A minibinder for ureidoglycolate hydrolase, one substitution at a time

Our target is ureidoglycolate hydrolase from Nitrobacteraceae: MTPNHTASHTVAAESLSPAAFAAFGDVAERPIDVRRRYLPTSDDRTEDATTFSFWISSAARLGNLPLPITTLERHPFSAQTFIPLGSSQYLAIVCDAGPDGLPDVATLRCFIAGAHQSITFARNVWHHPMTVLGAAMEFAVAMGMTGRQDDDVFVDIAGDVRAVMPQSA

Our starting design is a minibinder of 67 residues: MLTERERYRENALKAARSMLEFALELARTDPDSGYAGWTDEDFVDFLAIIFPRLTYEELEEIVREAR

Structure prediction before any mutation:
């Protein structure tokens, strides 16, 4: 009946690309082939998100595939940009909102990103906290903030929901 | 007293300088980093994507100063 109850849900990881990620935000790479054609999502913020915030993520979550997906978050007042500061791959995990505004788990996508790829989650996009594969890596993070308690919205994900390795063997 | 817009822009300039400093250090010290082999033009265009409220003139100056 509903995805949350019917069994384990898995999403196979796939390589990050700007085209595949377009519904969720932007990917910024070395601008060799398609210079000046990126539309900057990173400046999308509401009028009351008046503080520009830039920080180094103090804890990159180290993880492995398979990865349990137990929480998702969104930022209602600003897009959020993550800029890798190292050489590790990482996971960008996103999904659509359902009609009630909550995550629609059936639409989960899991992208394996390289350290050459920075991402911007569009405003209000449900995403998992950043997860680094292999060796620890920090991110520079940029986001507009209101300074209120609701700049970050979290939900718990019920059931057995996991991201898994791409189908490769 | 800075307006909200001016304060936002000032913080973005500081962030762009900091980001460039990190990226240049990685380019020098980690050949597997995502910044290895980048040119000044690459950094200017990348920073313009991340900080769209900054002008190309400002970003070019930031990149030039970091040399």
């Amino acid at each position: 009946m509903t995805p949350n109850h019917t069994a384990s849900h898995t999403v196979a990881a796939e390589s990050l690309s700007p085209a595949a990620f377009a519904a969720f935000g932007d990917v910024a790479e070395r601008p060799i082939d398609v210079r000046r054609r990126y539309l900057p999502t990173s400046d999308d913020r509401t009028e009351d998100a008046t503080t520009f915030s830039f920080w180094i993520s103090s804890a990159a979550r180290l993880g492995n595939l398979p990865l349990p997906i137990t929480t998702l978050e969104r930022h209602p007042f600003s897009a959020q940009t993550f800029i890798p500061l190292g050489s590790s791959q990482y996971l960008a995990i996103v999904c659509d909102a359902g009609p009630d505004g909550l995550p629609d788990v059936a639409t989960l996508r899991c992208f394996i990103a390289g350290a050459h790829q920075s991402i911007t989650f569009a405003r209000n996009v449900w995403h998992h906290p950043m997860t680094v594969l292999g060796a620890a890596m920090e991110f520079a993070v940029a986001m507009g903030m209101t300074g209120r308690q609701d700049d970050d919205v979290f939900v718990d994900i019920a059931g057995d929901v996991r991201a898994v390795m791409p189908q490769s063997a | 007293m800075l307006t909200e817009r001016e304060r936002y822009r000032e913080n973005a300039l500081k962030a762009a300088r900091s980001m460039l400093e990190f990226a240049l250090e990685l380019a020098r010290t980690d050949p597997d980093s995502g910044y290895a082999g980048w040119t000044d033009e690459d950094f200017v265009d990348f920073l313009a994507i991340i900080f769209p409220r900054l002008t190309y003139e400002e970003l070019e100056e930031i990149v030039r100063e970091a040399r």

The site has a hydrophobic part and a charged part. The binder's first helix lies along the target's Phe52, Phe54, Ile56, Ile83 and Leu85. Its second helix also reaches Ile83, and brings acidic side chains to the target's Arg30 and Arg35. In the loop that follows, binder Arg53 pairs with target Asp43.

All the structures and outcomes here come from computation, and no affinity has been measured. Each candidate is compared with the baseline, the best design so far, and its substitution is carried forward only if the prediction improves.

We begin with Ala12Gly, in the first helix, and the result is a looser predicted binder than the baseline. The alanine's methyl group rests against target Phe52, whereas glycine makes no lasting contact. Nearby, binder Glu4 loses target Thr50, and binder Tyr8 loses its packing against target Arg45 and Thr51. Glycine both removes a little hydrophobic surface and favors a helix less, and either effect could loosen this end of the interface.

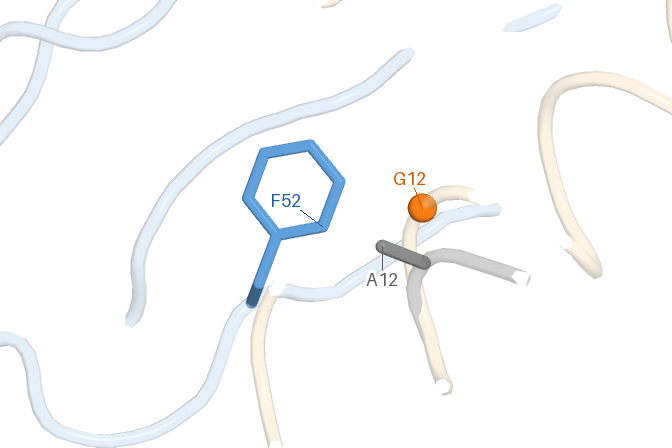
Ala12Gly beside target Phe52, with the old side chain in gray, the new residue in orange and the target's residues in blue. Each close-up shows one of several predicted models, with close polar atoms joined by dashes; the text counts only contacts that most of the models share.

Against the baseline, the Trp38Glu variant loses on predicted affinity. The tryptophan, in the loop between the first two helices, lies against target Glu29 and Arg30. With glutamate the binder adopts a different pose, and the new residue hydrogen bonds to Ser168, near the target's C-terminus. The broad indole ring may help hold the original arrangement in a way that a smaller, charged group cannot.

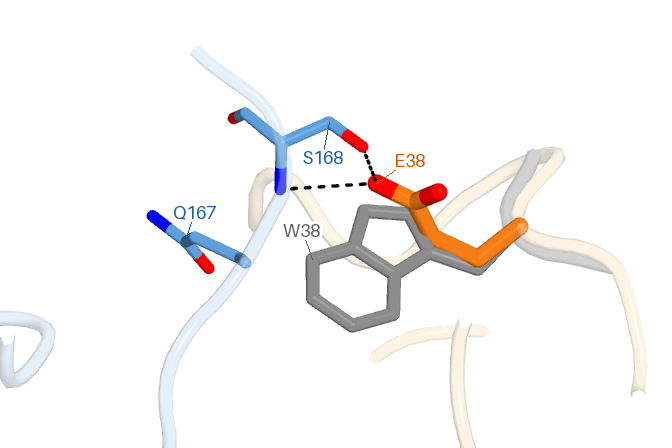
Trp38Glu with target Gln167 and Ser168, the old binder superimposed on the new pose.

Glu4Asp is predicted to leave binding about where the baseline has it. This residue sits near the start of the first helix and touches target Thr50 with either side chain. Further along, binder Leu26 loses contact with target Gly86, at no evident cost. A shorter acid seems to serve about equally well, and Glu4 stays.

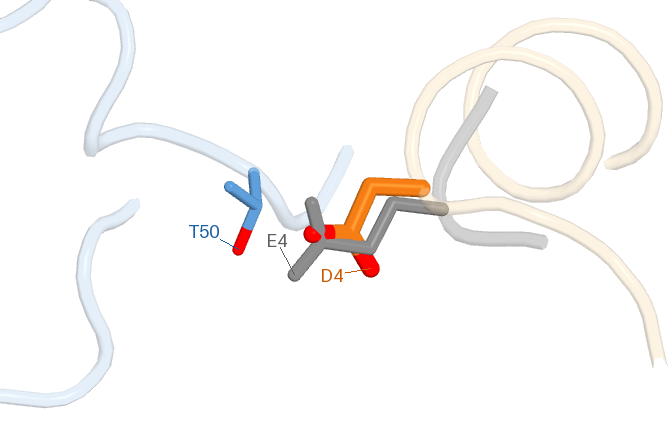
Glu4Asp next to target Thr50.

The predicted affinity conferred by Gly34Pro exceeds that of the baseline. In the loop after the first helix, glycine only grazes target Gly86, Ala115 and His116. Proline settles its ring against Ala115 and His116. Elsewhere, binder Tyr8 picks up target Thr50, while binder Trp38 lets go of target Glu29. Proline offers more nonpolar surface and restricts the backbone, so the gain may come from packing, a steadier loop, or both. Pro34 joins the baseline.

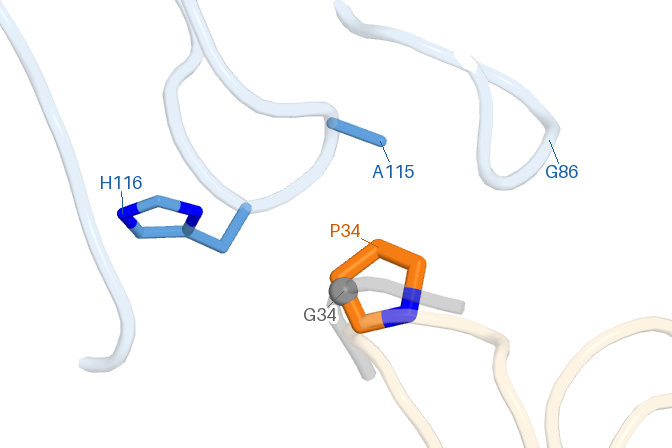
Gly34Pro with target Gly86, Ala115 and His116.

According to the prediction, the Leu26Phe variant binds the target worse than this new baseline. Leucine, late in the first helix, meets target Leu85. Phenylalanine lies against Gly86 instead, and although binder Pro52 gains target Ser42, binder Phe46 loses target Ile83 and binder Tyr8 loses target Thr50. The likely trouble is shape: both residues are hydrophobic, but the larger, flat ring gives up a partner with a side chain for one without.

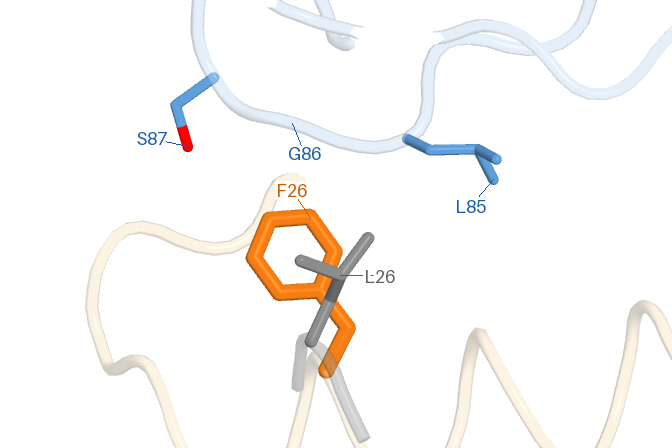
Leu26Phe alongside target Leu85, Gly86 and Ser87.

The next candidate is Phe46Leu, and it is modelled as a looser binder than the baseline. From the second helix, phenylalanine spans target Ala28, Pro31, Ile83 and Ser118. Leucine keeps only Ile83, and the pose shifts. New contacts appear, including binder Tyr35 with target Leu85, but binder Tyr8 loses its hydrogen bond to target Arg45. Leucine is probably too small to cover the surface that the aromatic ring occupies.

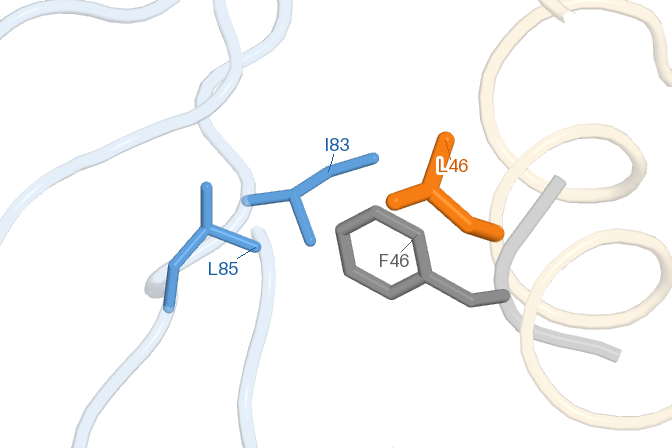
Phe46Leu with target Ile83 and Leu85, the old binder overlaid on the new pose.

Set against the baseline, Asp42Thr loses heavily on computed affinity. This aspartate in the second helix forms salt bridges with target Arg30 and Arg35, and lies against Arg30 and Pro31. Threonine retains just the Pro31 contact. The backbone hydrogen bond from binder Gly37 to Arg30 disappears too. That suggests the carboxylate does more than balance charge, perhaps also holding Arg30 where the binder's loop can reach it.

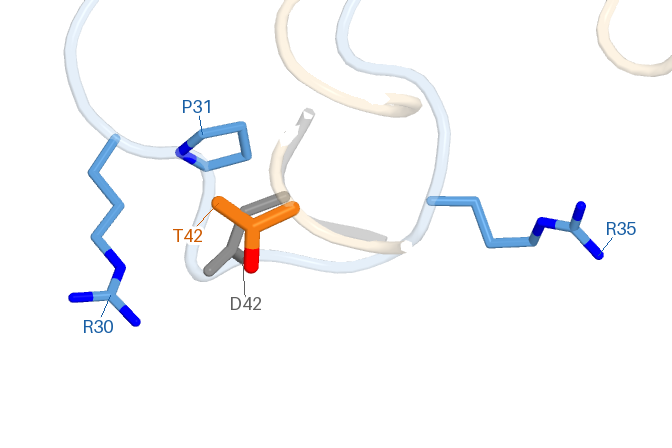
Asp42Thr among target Arg30, Pro31 and Arg35.

Phe22Met is predicted to make a better binder than the baseline. Phenylalanine in the first helix touches target Ile56 and Leu85. Methionine keeps these and also reaches Phe54, while binder Ile50 gains contact with target Thr81. A flexible, unbranched side chain can plausibly follow this hydrophobic surface more closely than a rigid ring. The baseline now carries Met22 and Pro34.

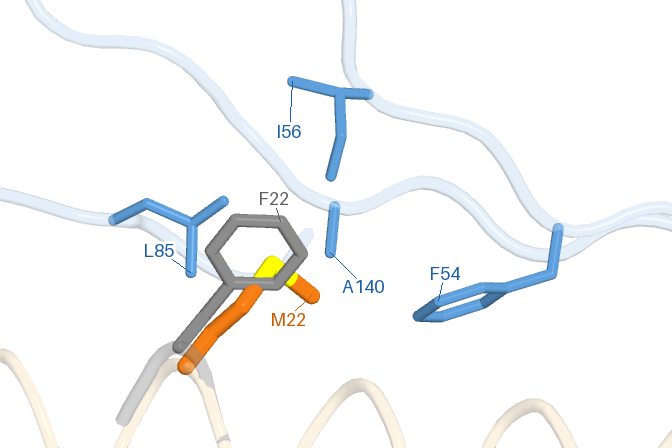
Phe22Met with target Phe54, Ile56, Leu85 and Ala140.

The affinity expected from Phe46Lys trails that of the baseline by a wide margin. The model cannot place this candidate on the target reliably, so we have no new contacts to interpret. We do know that the phenylalanine occupies a largely nonpolar patch around target Ala28, Pro31 and Ile83, where burying a charge should be costly. Together with the leucine result, this points to a need for both bulk and hydrophobicity.

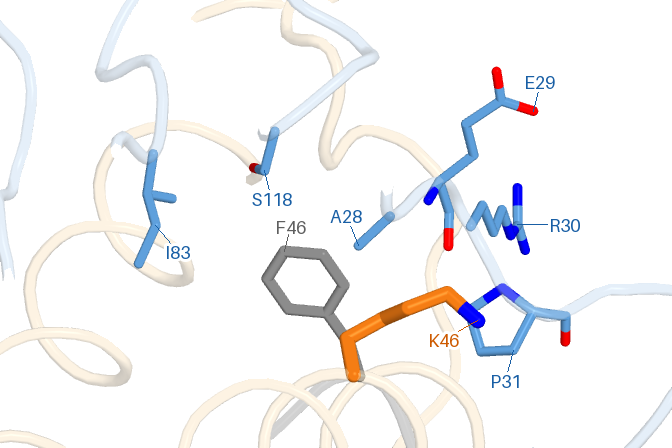
Phe46Lys laid onto the earlier design's pose, with target Ala28, Glu29, Arg30, Pro31, Ile83 and Ser118.

According to the prediction, Tyr8Asn binds about as well as the baseline. The tyrosine, in the first helix, hydrogen bonds to target Arg45 and lies across Arg45, Thr50, Thr51 and Phe52. Asparagine replaces all that with a hydrogen bond to the Thr50 backbone. Among other adjustments, binder Glu4 gains a hydrogen bond to Thr50 and binder Phe51 meets target Phe54, while binder Asn11 and Ala15 lose Phe52. The gains and losses appear to cancel, and Tyr8 stays.

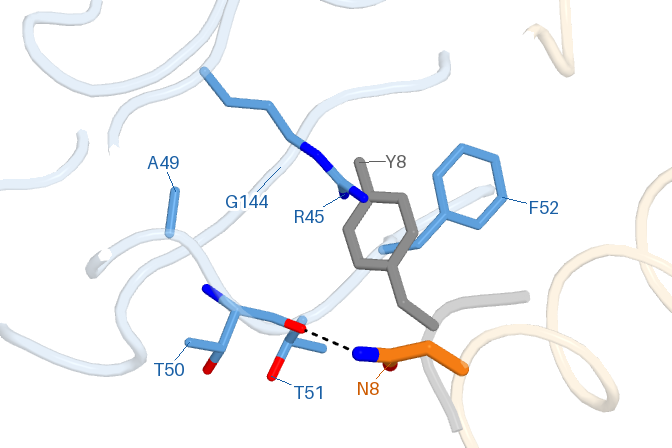
Tyr8Asn with target Arg45, Thr50, Thr51, Phe52 and their neighbors.

Now we evaluate Asp42Trp, which gives a looser predicted binder than the baseline. Tryptophan still lies against target Arg30, but it cannot form the salt bridges to Arg30 and Arg35, and binder Gly37 again loses its hydrogen bond. A small neutral residue and a large one have now each fallen short here, which suggests that the negative charge is what matters.

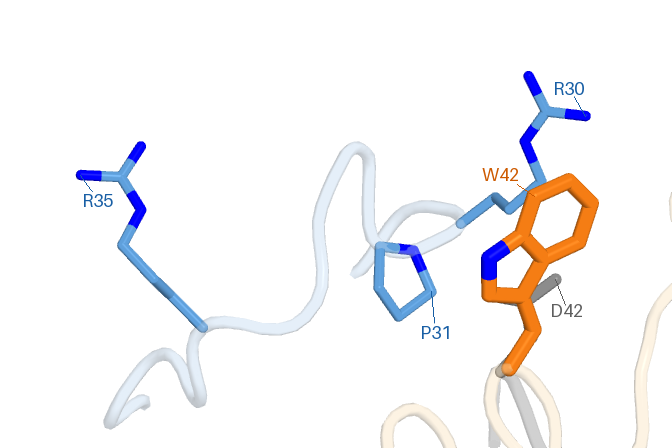
Asp42Trp beside target Arg30, Pro31 and Arg35.

Against the baseline, the Glu41Asp variant roughly ties on predicted affinity. In the baseline, this residue of the second helix hydrogen bonds to target Arg35 through its own backbone, and aspartate does the same. Binder Phe51 gains contact with target Phe54, without a clear benefit. With the bond and the charge preserved, side-chain length seems to matter little. We keep Glu41.

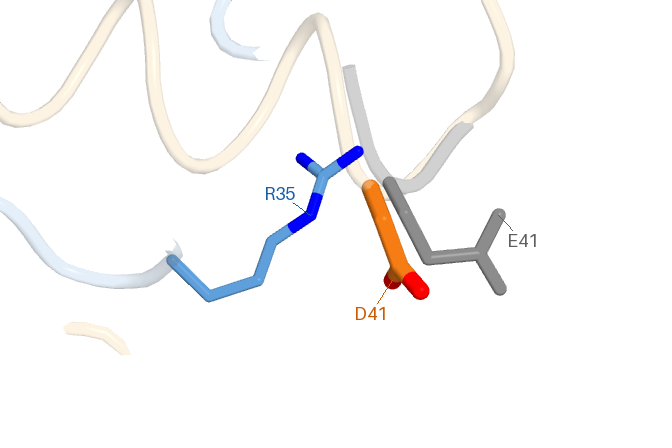
Glu41Asp next to target Arg35.

Tyr8Ile is predicted to leave the design a poorer binder than the baseline. Isoleucine finds no stable partner on the target, so the tyrosine's hydrogen bond to Arg45 and its packing from Thr50 to Phe52 go unreplaced. Since the small asparagine is tolerated, losing the ring is unlikely to be the whole explanation. The difference may be that tyrosine and asparagine can each offer a side-chain hydrogen bond.

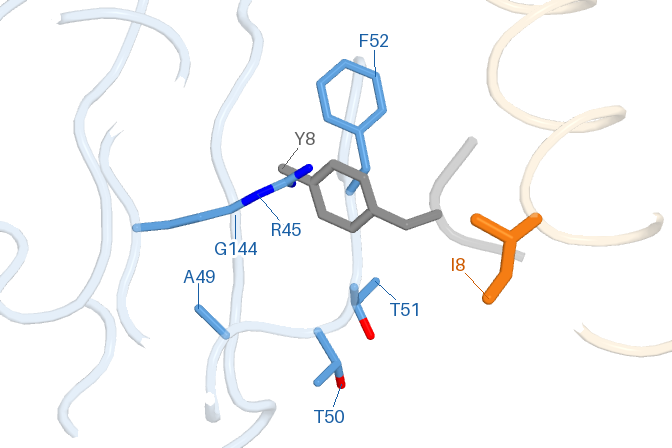
Tyr8Ile with target Arg45, Thr50, Thr51, Phe52 and nearby residues.

The modelled affinity conferred by Ile49Gln exceeds that of the baseline. Isoleucine, late in the second helix, touches target Leu39 and hydrogen bonds through its backbone to Ser42. Glutamine keeps Leu39, adds Ala28 and forms a hydrogen bond to the backbone of target Glu29. The bond to Ser42 now comes from the backbone of binder Ile50. Binder Tyr8 loses its hydrogen bond to target Arg45, and binder Trp38 loses target Pro31, but a side chain that can both pack and reach the target's backbone apparently outweighs that. Gln49 joins Met22 and Pro34 in the baseline.

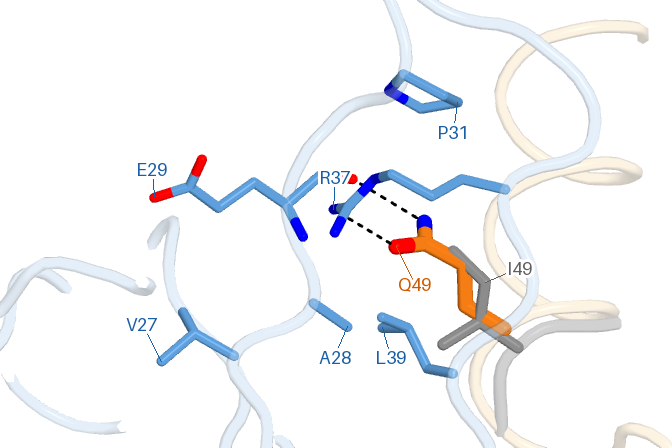
Ile49Gln with target Val27, Ala28, Glu29, Pro31, Arg37 and Leu39.

By the prediction, the Glu41Lys variant binds less well than the baseline. The backbone hydrogen bond to target Arg35 is gone, and lysine makes no persistent contact of its own. Binder Asp42 also loses its salt bridge to Arg35, and binder Glu4 its bridge to target Arg45, although binder Tyr8 regains its hydrogen bond there. Either acid is acceptable at position 41, so a reasonable inference is that a positive charge repels Arg35. A side chain can matter even where the direct contact uses the backbone.

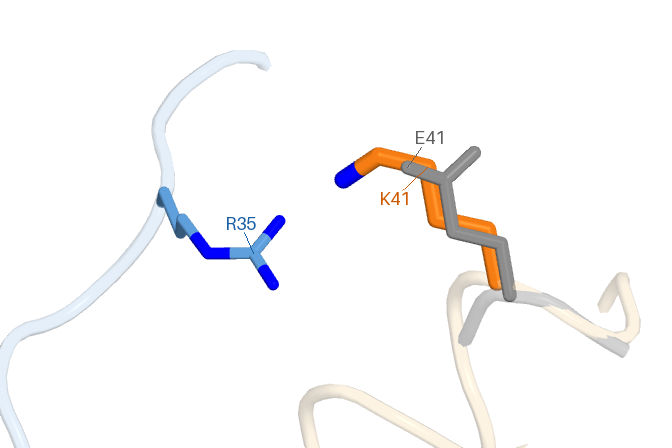
Glu41Lys and target Arg35.

We turn to Gln49Asp, and the resulting candidate is expected to bind more loosely than the baseline. Aspartate still touches target Leu39, but loses Ala28 and the hydrogen bond to the Glu29 backbone. Binder Glu41 and Asp42 also lose their links to target Arg35, while binder Ser18 and Met19 gain contact with target Phe54. Aspartate is shorter than glutamine and, like isoleucine, has no side-chain amide, so the position probably rewards reach and hydrogen bonding more than polarity alone.

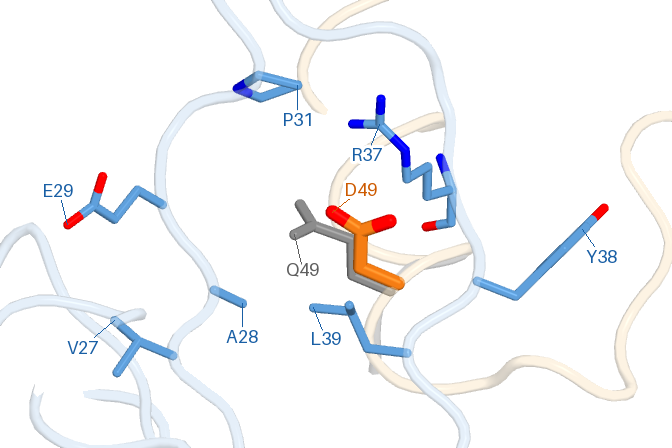
Gln49Asp with target Ala28, Glu29, Leu39 and surrounding residues.

The best design therefore combines Phe22Met, Gly34Pro and Ile49Gln. It is predicted to bind far better than the starting design, and its interface is modelled with confidence.

Here is its sequence: MLTERERYRENALKAARSMLEMALELARTDPDSPYAGWTDEDFVDFLAQIFPRLTYEELEEIVREAR

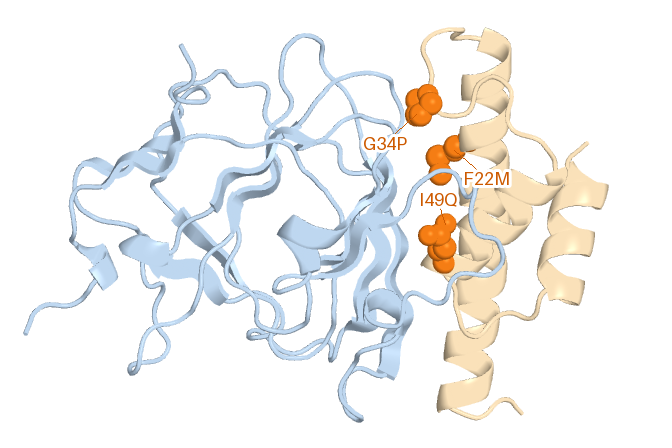
The whole final complex, with the target in pale blue, the binder in pale orange and the side chains that differ from the start as orange spheres.

So what does this target want from a binder? On its hydrophobic surface, the predictions favor carefully matched shapes: alanine at binder position 12 against target Phe52, flexible methionine at 22 across Phe54, Ile56 and Leu85, leucine at 26 beside Leu85, and phenylalanine at 46 over Ala28 and Ile83. In the binder's loop, they favor proline at 34 against target Ala115 and His116, and tryptophan at 38 against Arg30.

Around the target's Arg30 and Arg35, they favor aspartate at binder position 42 and either acid at 41. Position 49 does best with a glutamine that reaches the target's backbone, position 8 accepts tyrosine or asparagine, and position 4 takes either acid. The predictions argue against neutral residues at 42, lysine at 41 or 46, acids at 38 or 49, and isoleucine at 8. They also warn against trimming the side chains at 12 and 46, or putting a bulky ring at 26.